User: The target is a glutaredoxin-like protein.

Target sequence: MSNHVTLYTTTWCPFCQRLTKALDRTNTPYTNIDVEQDLDAAAWVESVNDGNRVVPTVKYSDGTHATNPPASEVRRKLEELSS

Starting minibinder: GKSSKRVVLITVDLSKLKVSKARRKALRSEIAKAFEKHGFRVTVGADDAQDELIFFVPARSFTQHPSDEEVKKIIADLIKGVVPKADVTIEIQQ

In silico complex, binder last:
Amino acid sequence: MSNHVTLYTTTWCPFCQRLTKALDRTNTPYTNIDVEQDLDAAAWVESVNDGNRVVPTVKYSDGTHATNPPASEVRRKLEELSS
Amino acid sequence: GKSSKRVVLITVDLSKLKVSKARRKALRSEIAKAFEKHGFRVTVGADDAQDELIFFVPARSFTQHPSDEEVKKIIADLIKGVVPKADVTIEIQQ
């Protein structure tokens, strides 16, 4: 698990699966939160996506976020935050 | 329960409508609002580069309906009320 990268996902979303598979392939650590099981997490996702529960959404430890970023962007951001 | 694992996958094809990026985002919000107003909880699949809108409606939103065909009709009618000219594909995953 990573304290720098949190992914907000659902188990049945192929875009979420594509992102997590890519991160797993490069051993990129992240925390995963299933928005169907965590209403506070879902509310946060909605707050940063114009009121829509959009997945995947990524939250970083510096308070920034990205909606459906490529895995390379997540890795680069993690390296920056780990420095 | 295990019945809450069912999800409805909804694809709204906007390719024939040639909508702007701003209009696509507005349609996404209007459709999501229509679902929520009807009592469905909806999750949006992100895809900024395509002429589609992807929605997921989990089982807890439709367990009160007796059949898959009734669920599909309700969802189709809600989307038609927002964007009548879009092609809609509705798949129910077990």
């Amino acid at each position: 698990m990573s304290n720098h990268v949190t992914l907000y996902t659902t188990t049945w979303c192929p875009f979420c699966q594509r992102l997590t598979k890519a991160l797993d392939r490069t051993n990129t650590p992240y925390t995963n939160i299933d928005v169907e099981q965590d209403l506070d997490a879902a509310a946060w996702v909605e707050s940063v996506n114009d009121g829509n529960r959009v997945v995947p959404t990524v939250k970083y430890s510096d308070g920034t976020h990205a909606t459906n970023p490529p895995a390379s962007e997540v890795r680069r951001k993690l390296e920056e935050l780990s420095s | 329960g295990k019945s809450s694992k069912r999800v409805v996958l909804i694809t709204v094809d906007l390719s024939k409508l040639k909508v702007s990026k701003a209009r696509r985002k507005a349609l996404r919000s209007e459709i999501a609002k229509a679902f929520e107003k009807h009592g469905f909880r909806v999750t949006v699949g992100a895809d900024d580069a395509q002429d589609e809108l992807i929605f997921f409606v989990p089982a807890r939103s439709f367990t009160q309906h007796p059949s898959d065909e009734e669920v599909k009709k309700i969802i189709a009618d809600l989307i038609k009320g927002v964007v009548p000219k879009a092609d809609v594909t509705i798949e129910i995953q077990q």

Expert: All structures and binding changes here come from a model's prediction of each variant's interface, not from measurement.

User: The first trial puts V7L and S29D into the binder. What happens?

Expert: Binder V7 rests against target W12, and S29 hydrogen-bonds to target N52. Predicted affinity decreases. Both contacts survive, but D29 sits near the target's negatively charged D50, and binder R28 loses its hydrogen bond to target N52. Charge repulsion may unsettle this helix, though the leucine could also contribute.

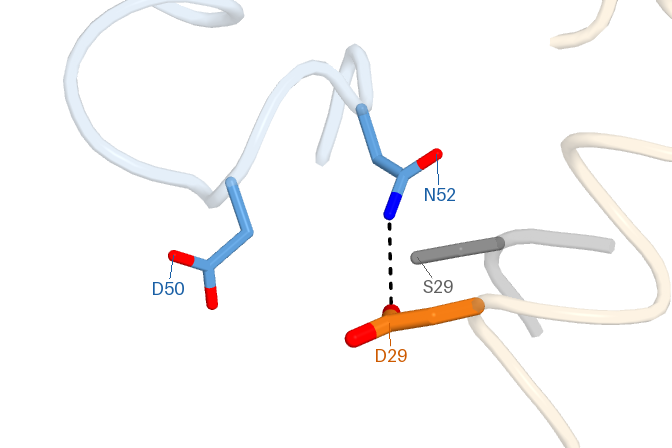
S29D is shown near target D50 and N52, with the old side chain gray, the new one orange and target residues blue. Dashes in these pictures mark polar contacts in a single prediction; the text goes by what most predictions agree on, which may be fewer bonds.

User: What about K2S with V7K?

Expert: Binder K2 has no stable target contact, while V7 lies on target W12. The pair scores far below the starting design. S2 makes no lasting contact and K7 still meets W12, so the likelier cost is placing a charge against that aromatic ring.

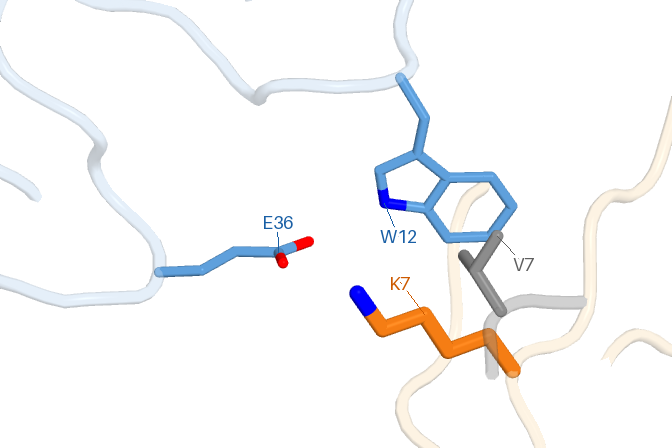
V7K is shown with target W12 and E36.

User: How do D47S and F56A fare?

Expert: Binder D47 touches target F15, and F56, on the third strand, covers target W12, C13 and P14. The modelled interface deteriorates sharply. S47 keeps its contact, but A56 reaches only W12, and binder A46 loses a hydrogen bond to target N68. Removing the ring probably leaves a hydrophobic patch poorly covered.

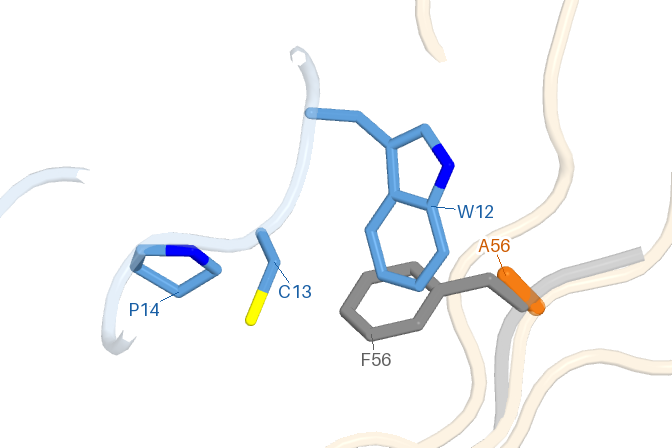
F56A is shown with target W12, C13 and P14.

User: And D47S paired with F55R?

Expert: Binder D47 leans on target F15, whereas F55 has no consistent partner on the target. The pair is predicted to be very damaging. No reliable binding pose emerges, so new contacts cannot be read. Arginine may disrupt the binder's own fold by replacing a hydrophobic strand residue.

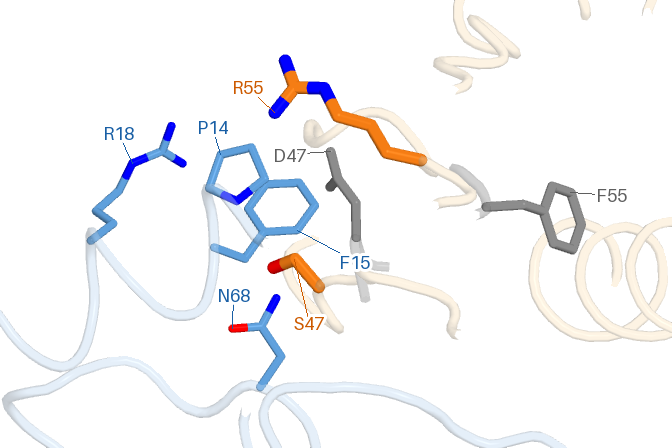
D47S and F55R are shown with target P14, F15, R18 and N68.

User: What do R28E and I54L do?

Expert: Binder R28, in the first helix, hydrogen-bonds to target N52, and I54, on the third strand, contacts target F15. Predicted affinity decreases greatly. E28 loses the bond and only grazes target V54, while L54 touches target P14 and F15. Reversing the charge near target D50 is a plausible cause, although the mutations are not separated.

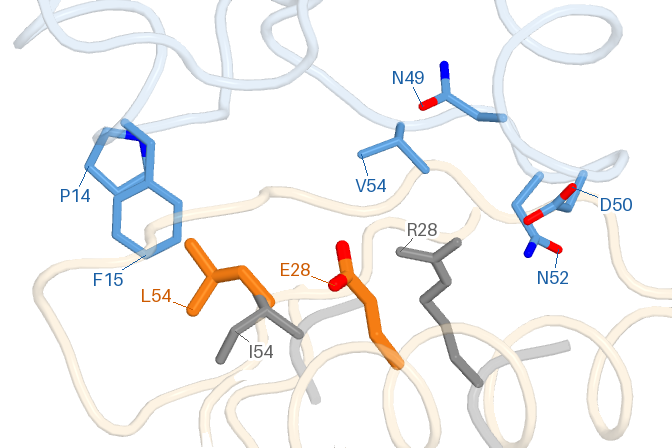
R28E and I54L are shown with target P14, F15, N49, D50, N52 and V54.

User: How about S29N with V44P?

Expert: Binder S29 bonds to target N52. V44, on the second strand, pairs its backbone with target R53 and V55 and nestles against V54. This variant scores far below the incumbent, and the model cannot place it reliably. Proline lacks an amide hydrogen, so it probably breaks the backbone pairing.

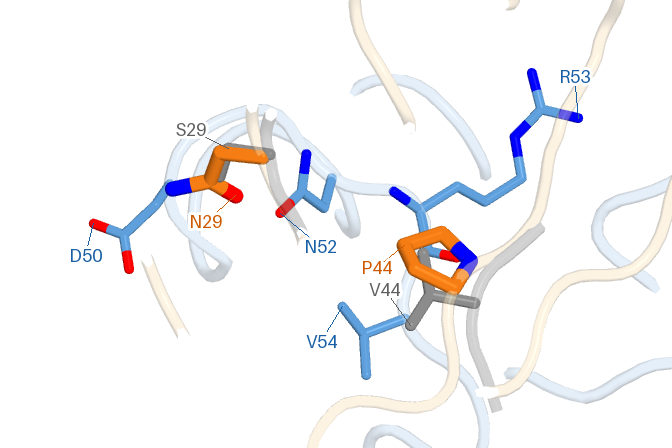
V44P and S29N are laid onto the earlier design's pose beside target D50, N52, R53 and V54.

User: What comes of A46I and F56I?

Expert: Binder A46, in a loop, makes backbone hydrogen bonds to target V55 and N68 and sits against N68. F56 spans target W12, C13 and P14. The combination is predicted to be very harmful. I46 keeps the bonds but shifts its packing to target V54, and I56 retains only W12. Crowding at 46 and reduced coverage at 56 could both matter.

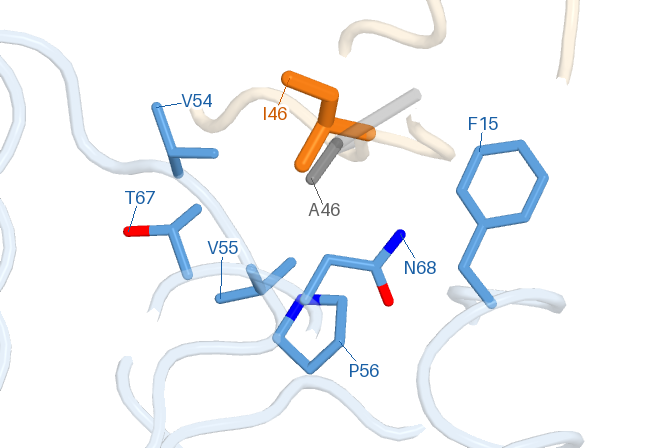
A46I is shown with target F15, V54, V55, P56, T67 and N68.

User: And F56Y with R60V?

Expert: Binder F56 covers target W12, C13 and P14, and R60 forms a salt bridge with target E36. The modelled interface deteriorates. Y56 keeps all three partners, but V60 loses the bridge, and binder R28 no longer bonds to target N52. Either the missing charge or the added hydroxyl may be responsible.

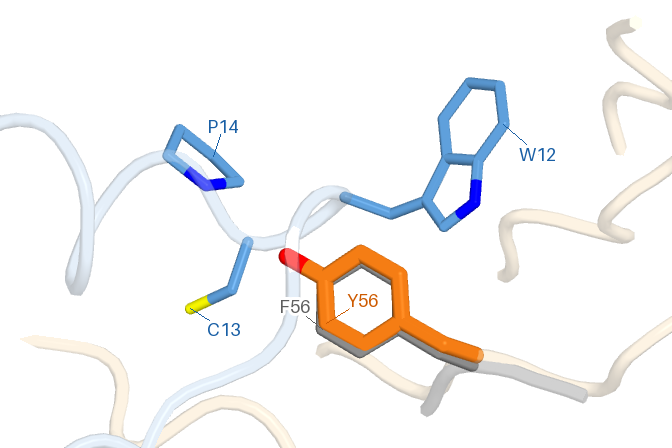
F56Y is shown with target W12, C13 and P14.

User: What happens with A32S and D47N?

Expert: Binder A32, in the first helix, brushes target N52, and D47 rests on target F15. Predicted affinity increases, making this the new incumbent. S32 and N47 keep those same contacts, while binder R28 gains a salt bridge to target D50. A neutral side chain may suit the aromatic F15 better than a carboxylate, but neither mutation can take sole credit.

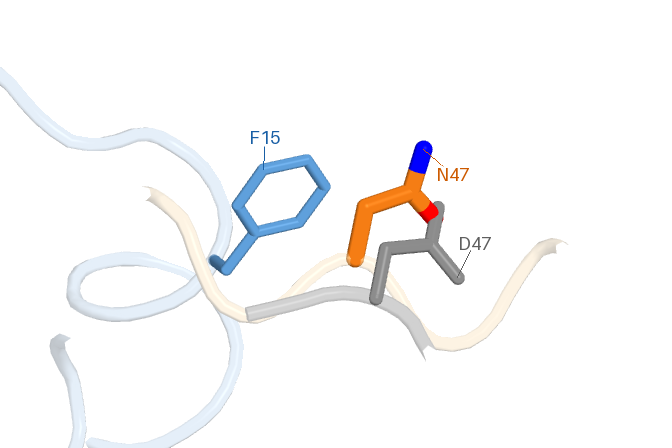
D47N is shown with target F15.

User: With S32 and N47 carried forward, what do G45R and F56A do?

Expert: Binder G45 lightly touches target F15 and V55, while F56 lies across target W12, C13 and P14. Predicted affinity decreases steeply, and no dependable pose remains. Arginine may not fit where glycine lets the strand approach closely, and alanine again removes the aromatic ring.

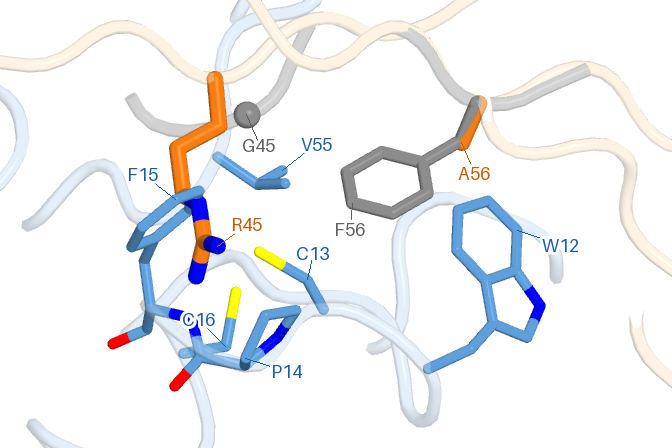
F56A and G45R are laid onto the earlier design's pose beside target W12, C13, P14, F15, C16 and V55.

User: How does T43Y with V44Q compare?

Expert: Binder T43 contacts target W12, R53 and V55 and hydrogen-bonds to E36; V44 pairs with the target backbone. The variant scores far below the incumbent. Y43 reaches target T10 and V35 but gives up V55 and E36. Q44 keeps the pairing and bonds to target N52, while binder R28 loses its links to target N49, D50 and N52. The larger side chains seem to gain contacts by displacing more useful ones.

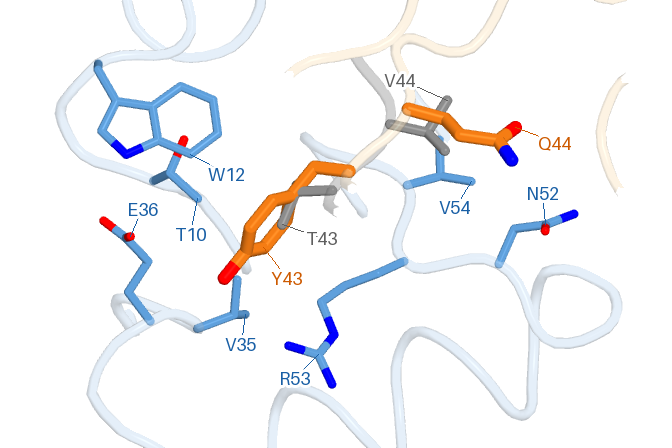
T43Y and V44Q are shown with target T10, W12, V35, E36, N52, R53 and V54.

User: What about K5T and D48Q?

Expert: Both lie in binder loops, where K5 skims target Q37 and D48 hydrogen-bonds to target N68. The pair is predicted to be tolerated, with essentially no change, so the incumbent stays. T5 has no stable contact, Q48 bonds to the N68 backbone, and binder T43 loses its bond to target E36, suggesting that bond is dispensable.

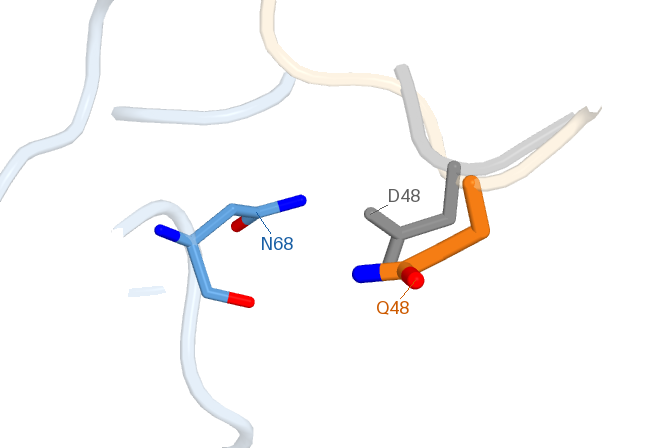
D48Q is shown with target N68.

User: And V44L with A46N?

Expert: Binder V44 and A46 together make backbone hydrogen bonds to target R53, V55 and N68. These mutations are predicted to be severely damaging. The binder's placement becomes uncertain, so contacts offer no explanation. Larger side chains might keep the two backbones from meeting.

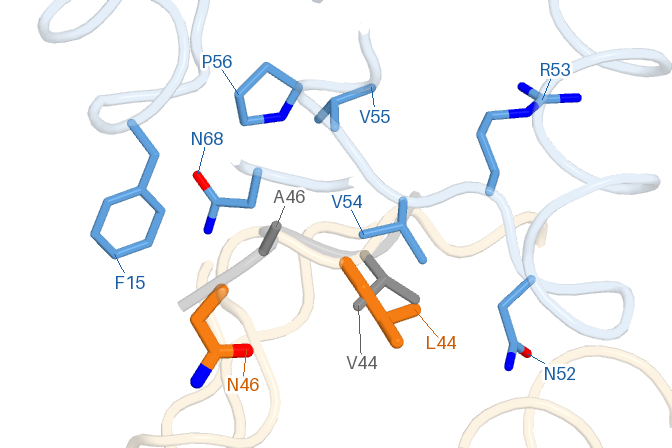
A46N and V44L are shown with target F15, N52, R53, V54, V55, P56 and N68.

User: What follows from A46T and F56T?

Expert: Binder A46 bonds to target V55 and N68, and F56 covers target W12 through P14. The modelled interface deteriorates greatly. T46 keeps only the N68 bond, T56 scarcely reaches W12, and binder S29 and R60 lose their links to target N52 and E36. Backbone pairing and hydrophobic burial probably both suffer.

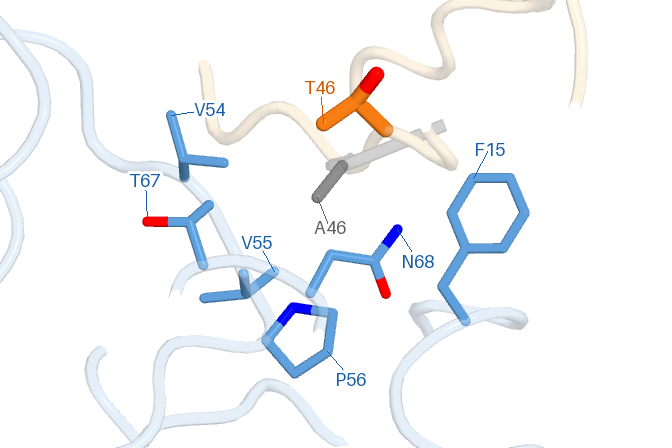
A46T is shown with target F15, V54, V55, P56, T67 and N68.

User: How do A46L and N47S do?

Expert: Binder A46 tucks against target N68, and N47 against target F15. Predicted affinity decreases sharply. S47 still meets F15, and L46 keeps its backbone bonds while touching target V54, T67 and N68. Lost contacts do not explain this, but every larger residue tried at 46 accompanies a steep drop, suggesting limited room.

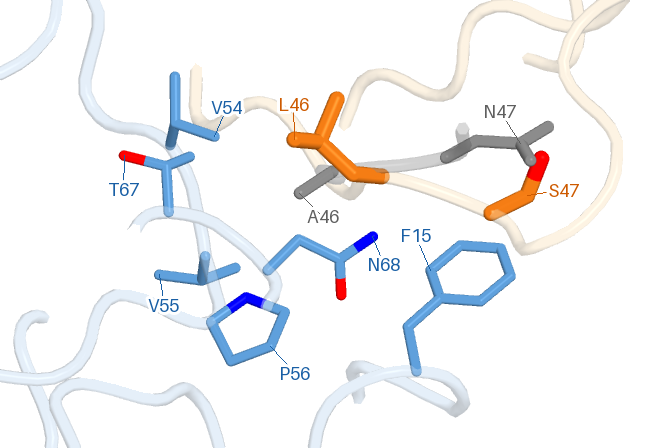
A46L and N47S are shown with target F15, V54, V55, P56, T67 and N68.

User: What about S32N with F56M?

Expert: Binder S32 grazes target N52, and F56 contacts target W12, C13 and P14. The pair scores below the incumbent. N32 remains a glancing contact, while M56 holds W12 and C13 but loses P14. Flexible methionine appears to be only a partial substitute for a flat ring.

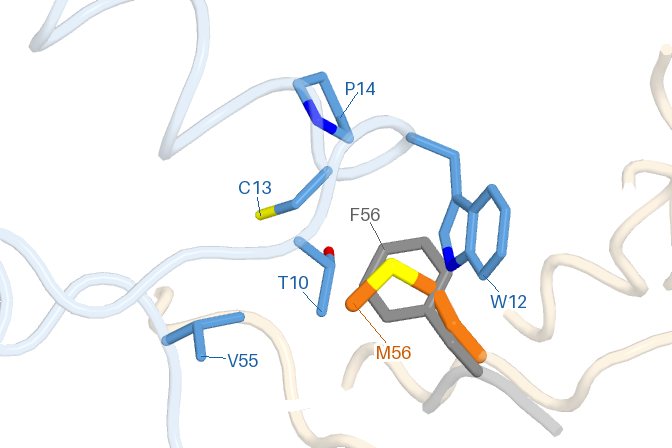
F56M is shown with target T10, W12, C13, P14 and V55.

User: And N47S with K85E?

Expert: Binder N47 lies on target F15, while K85, in a loop, has no lasting target contact. The pair is predicted to be advantageous and becomes the incumbent. S47 still touches F15 and E85 finds no stable partner, so contacts do not explain the gain. It does suggest that serine at 47 is not the main problem in the earlier pairs containing it.

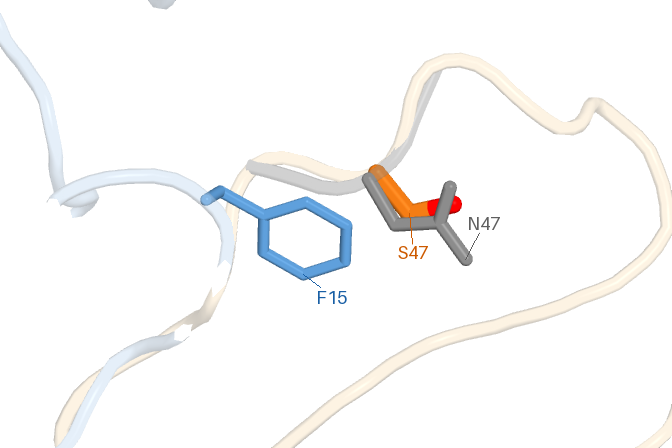
N47S is shown with target F15.

User: Keeping S32, S47 and E85, what do V7K and K21Y do?

Expert: Binder V7 sits against target W12, and K21, in the first helix, makes no consistent contact. Predicted affinity decreases. K7 still meets W12 and Y21 stays unengaged; binder K25 gains packing against target D50, but R28 loses its bond to target N52. Lysine again seems a poorer neighbour for W12, though it is never tested alone.

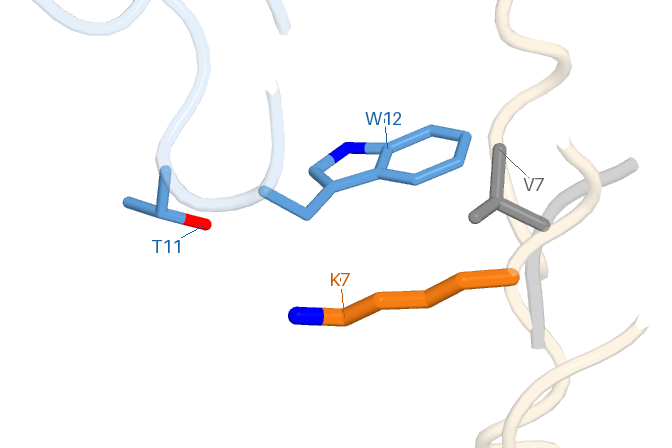
V7K is shown with target T11 and W12.

User: Which design is best overall?

Expert: The incumbent carrying A32S, D47S and K85E relative to the start has the best predicted interface.

Final sequence: GKSSKRVVLITVDLSKLKVSKARRKALRSEISKAFEKHGFRVTVGASDAQDELIFFVPARSFTQHPSDEEVKKIIADLIKGVVPEADVTIEIQQ

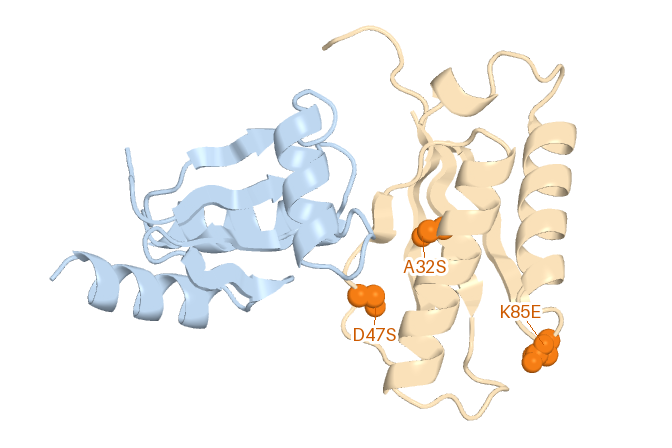
The whole final complex is shown with the target pale blue, the binder pale orange and side chains that differ from the start as orange spheres.

User: What does this target want from a binder?

Expert: The predictions favor close backbone pairing, with binder V44 and A46 bonding to target R53, V55 and N68. Compact side chains suit this stretch: threonine at 43, valine at 44, glycine at 45 and alanine at 46.

They also favor covering the target's hydrophobic patch, with binder F56 across target W12, C13 and P14, binder V7 against W12, and binder I54 plus a small, neutral residue at 47 against target F15. On the polar side, binder K25 and R28 supply positive charge for target D50, while binder R28 and S29 hydrogen-bond to target N52.

Because the mutations come in pairs, these individual preferences are inferences. The predictions argue against proline or added bulk at binder positions 43 to 46, losing the ring at 56, positive charge at 7 or 55, and acidic residues at 28 or 29.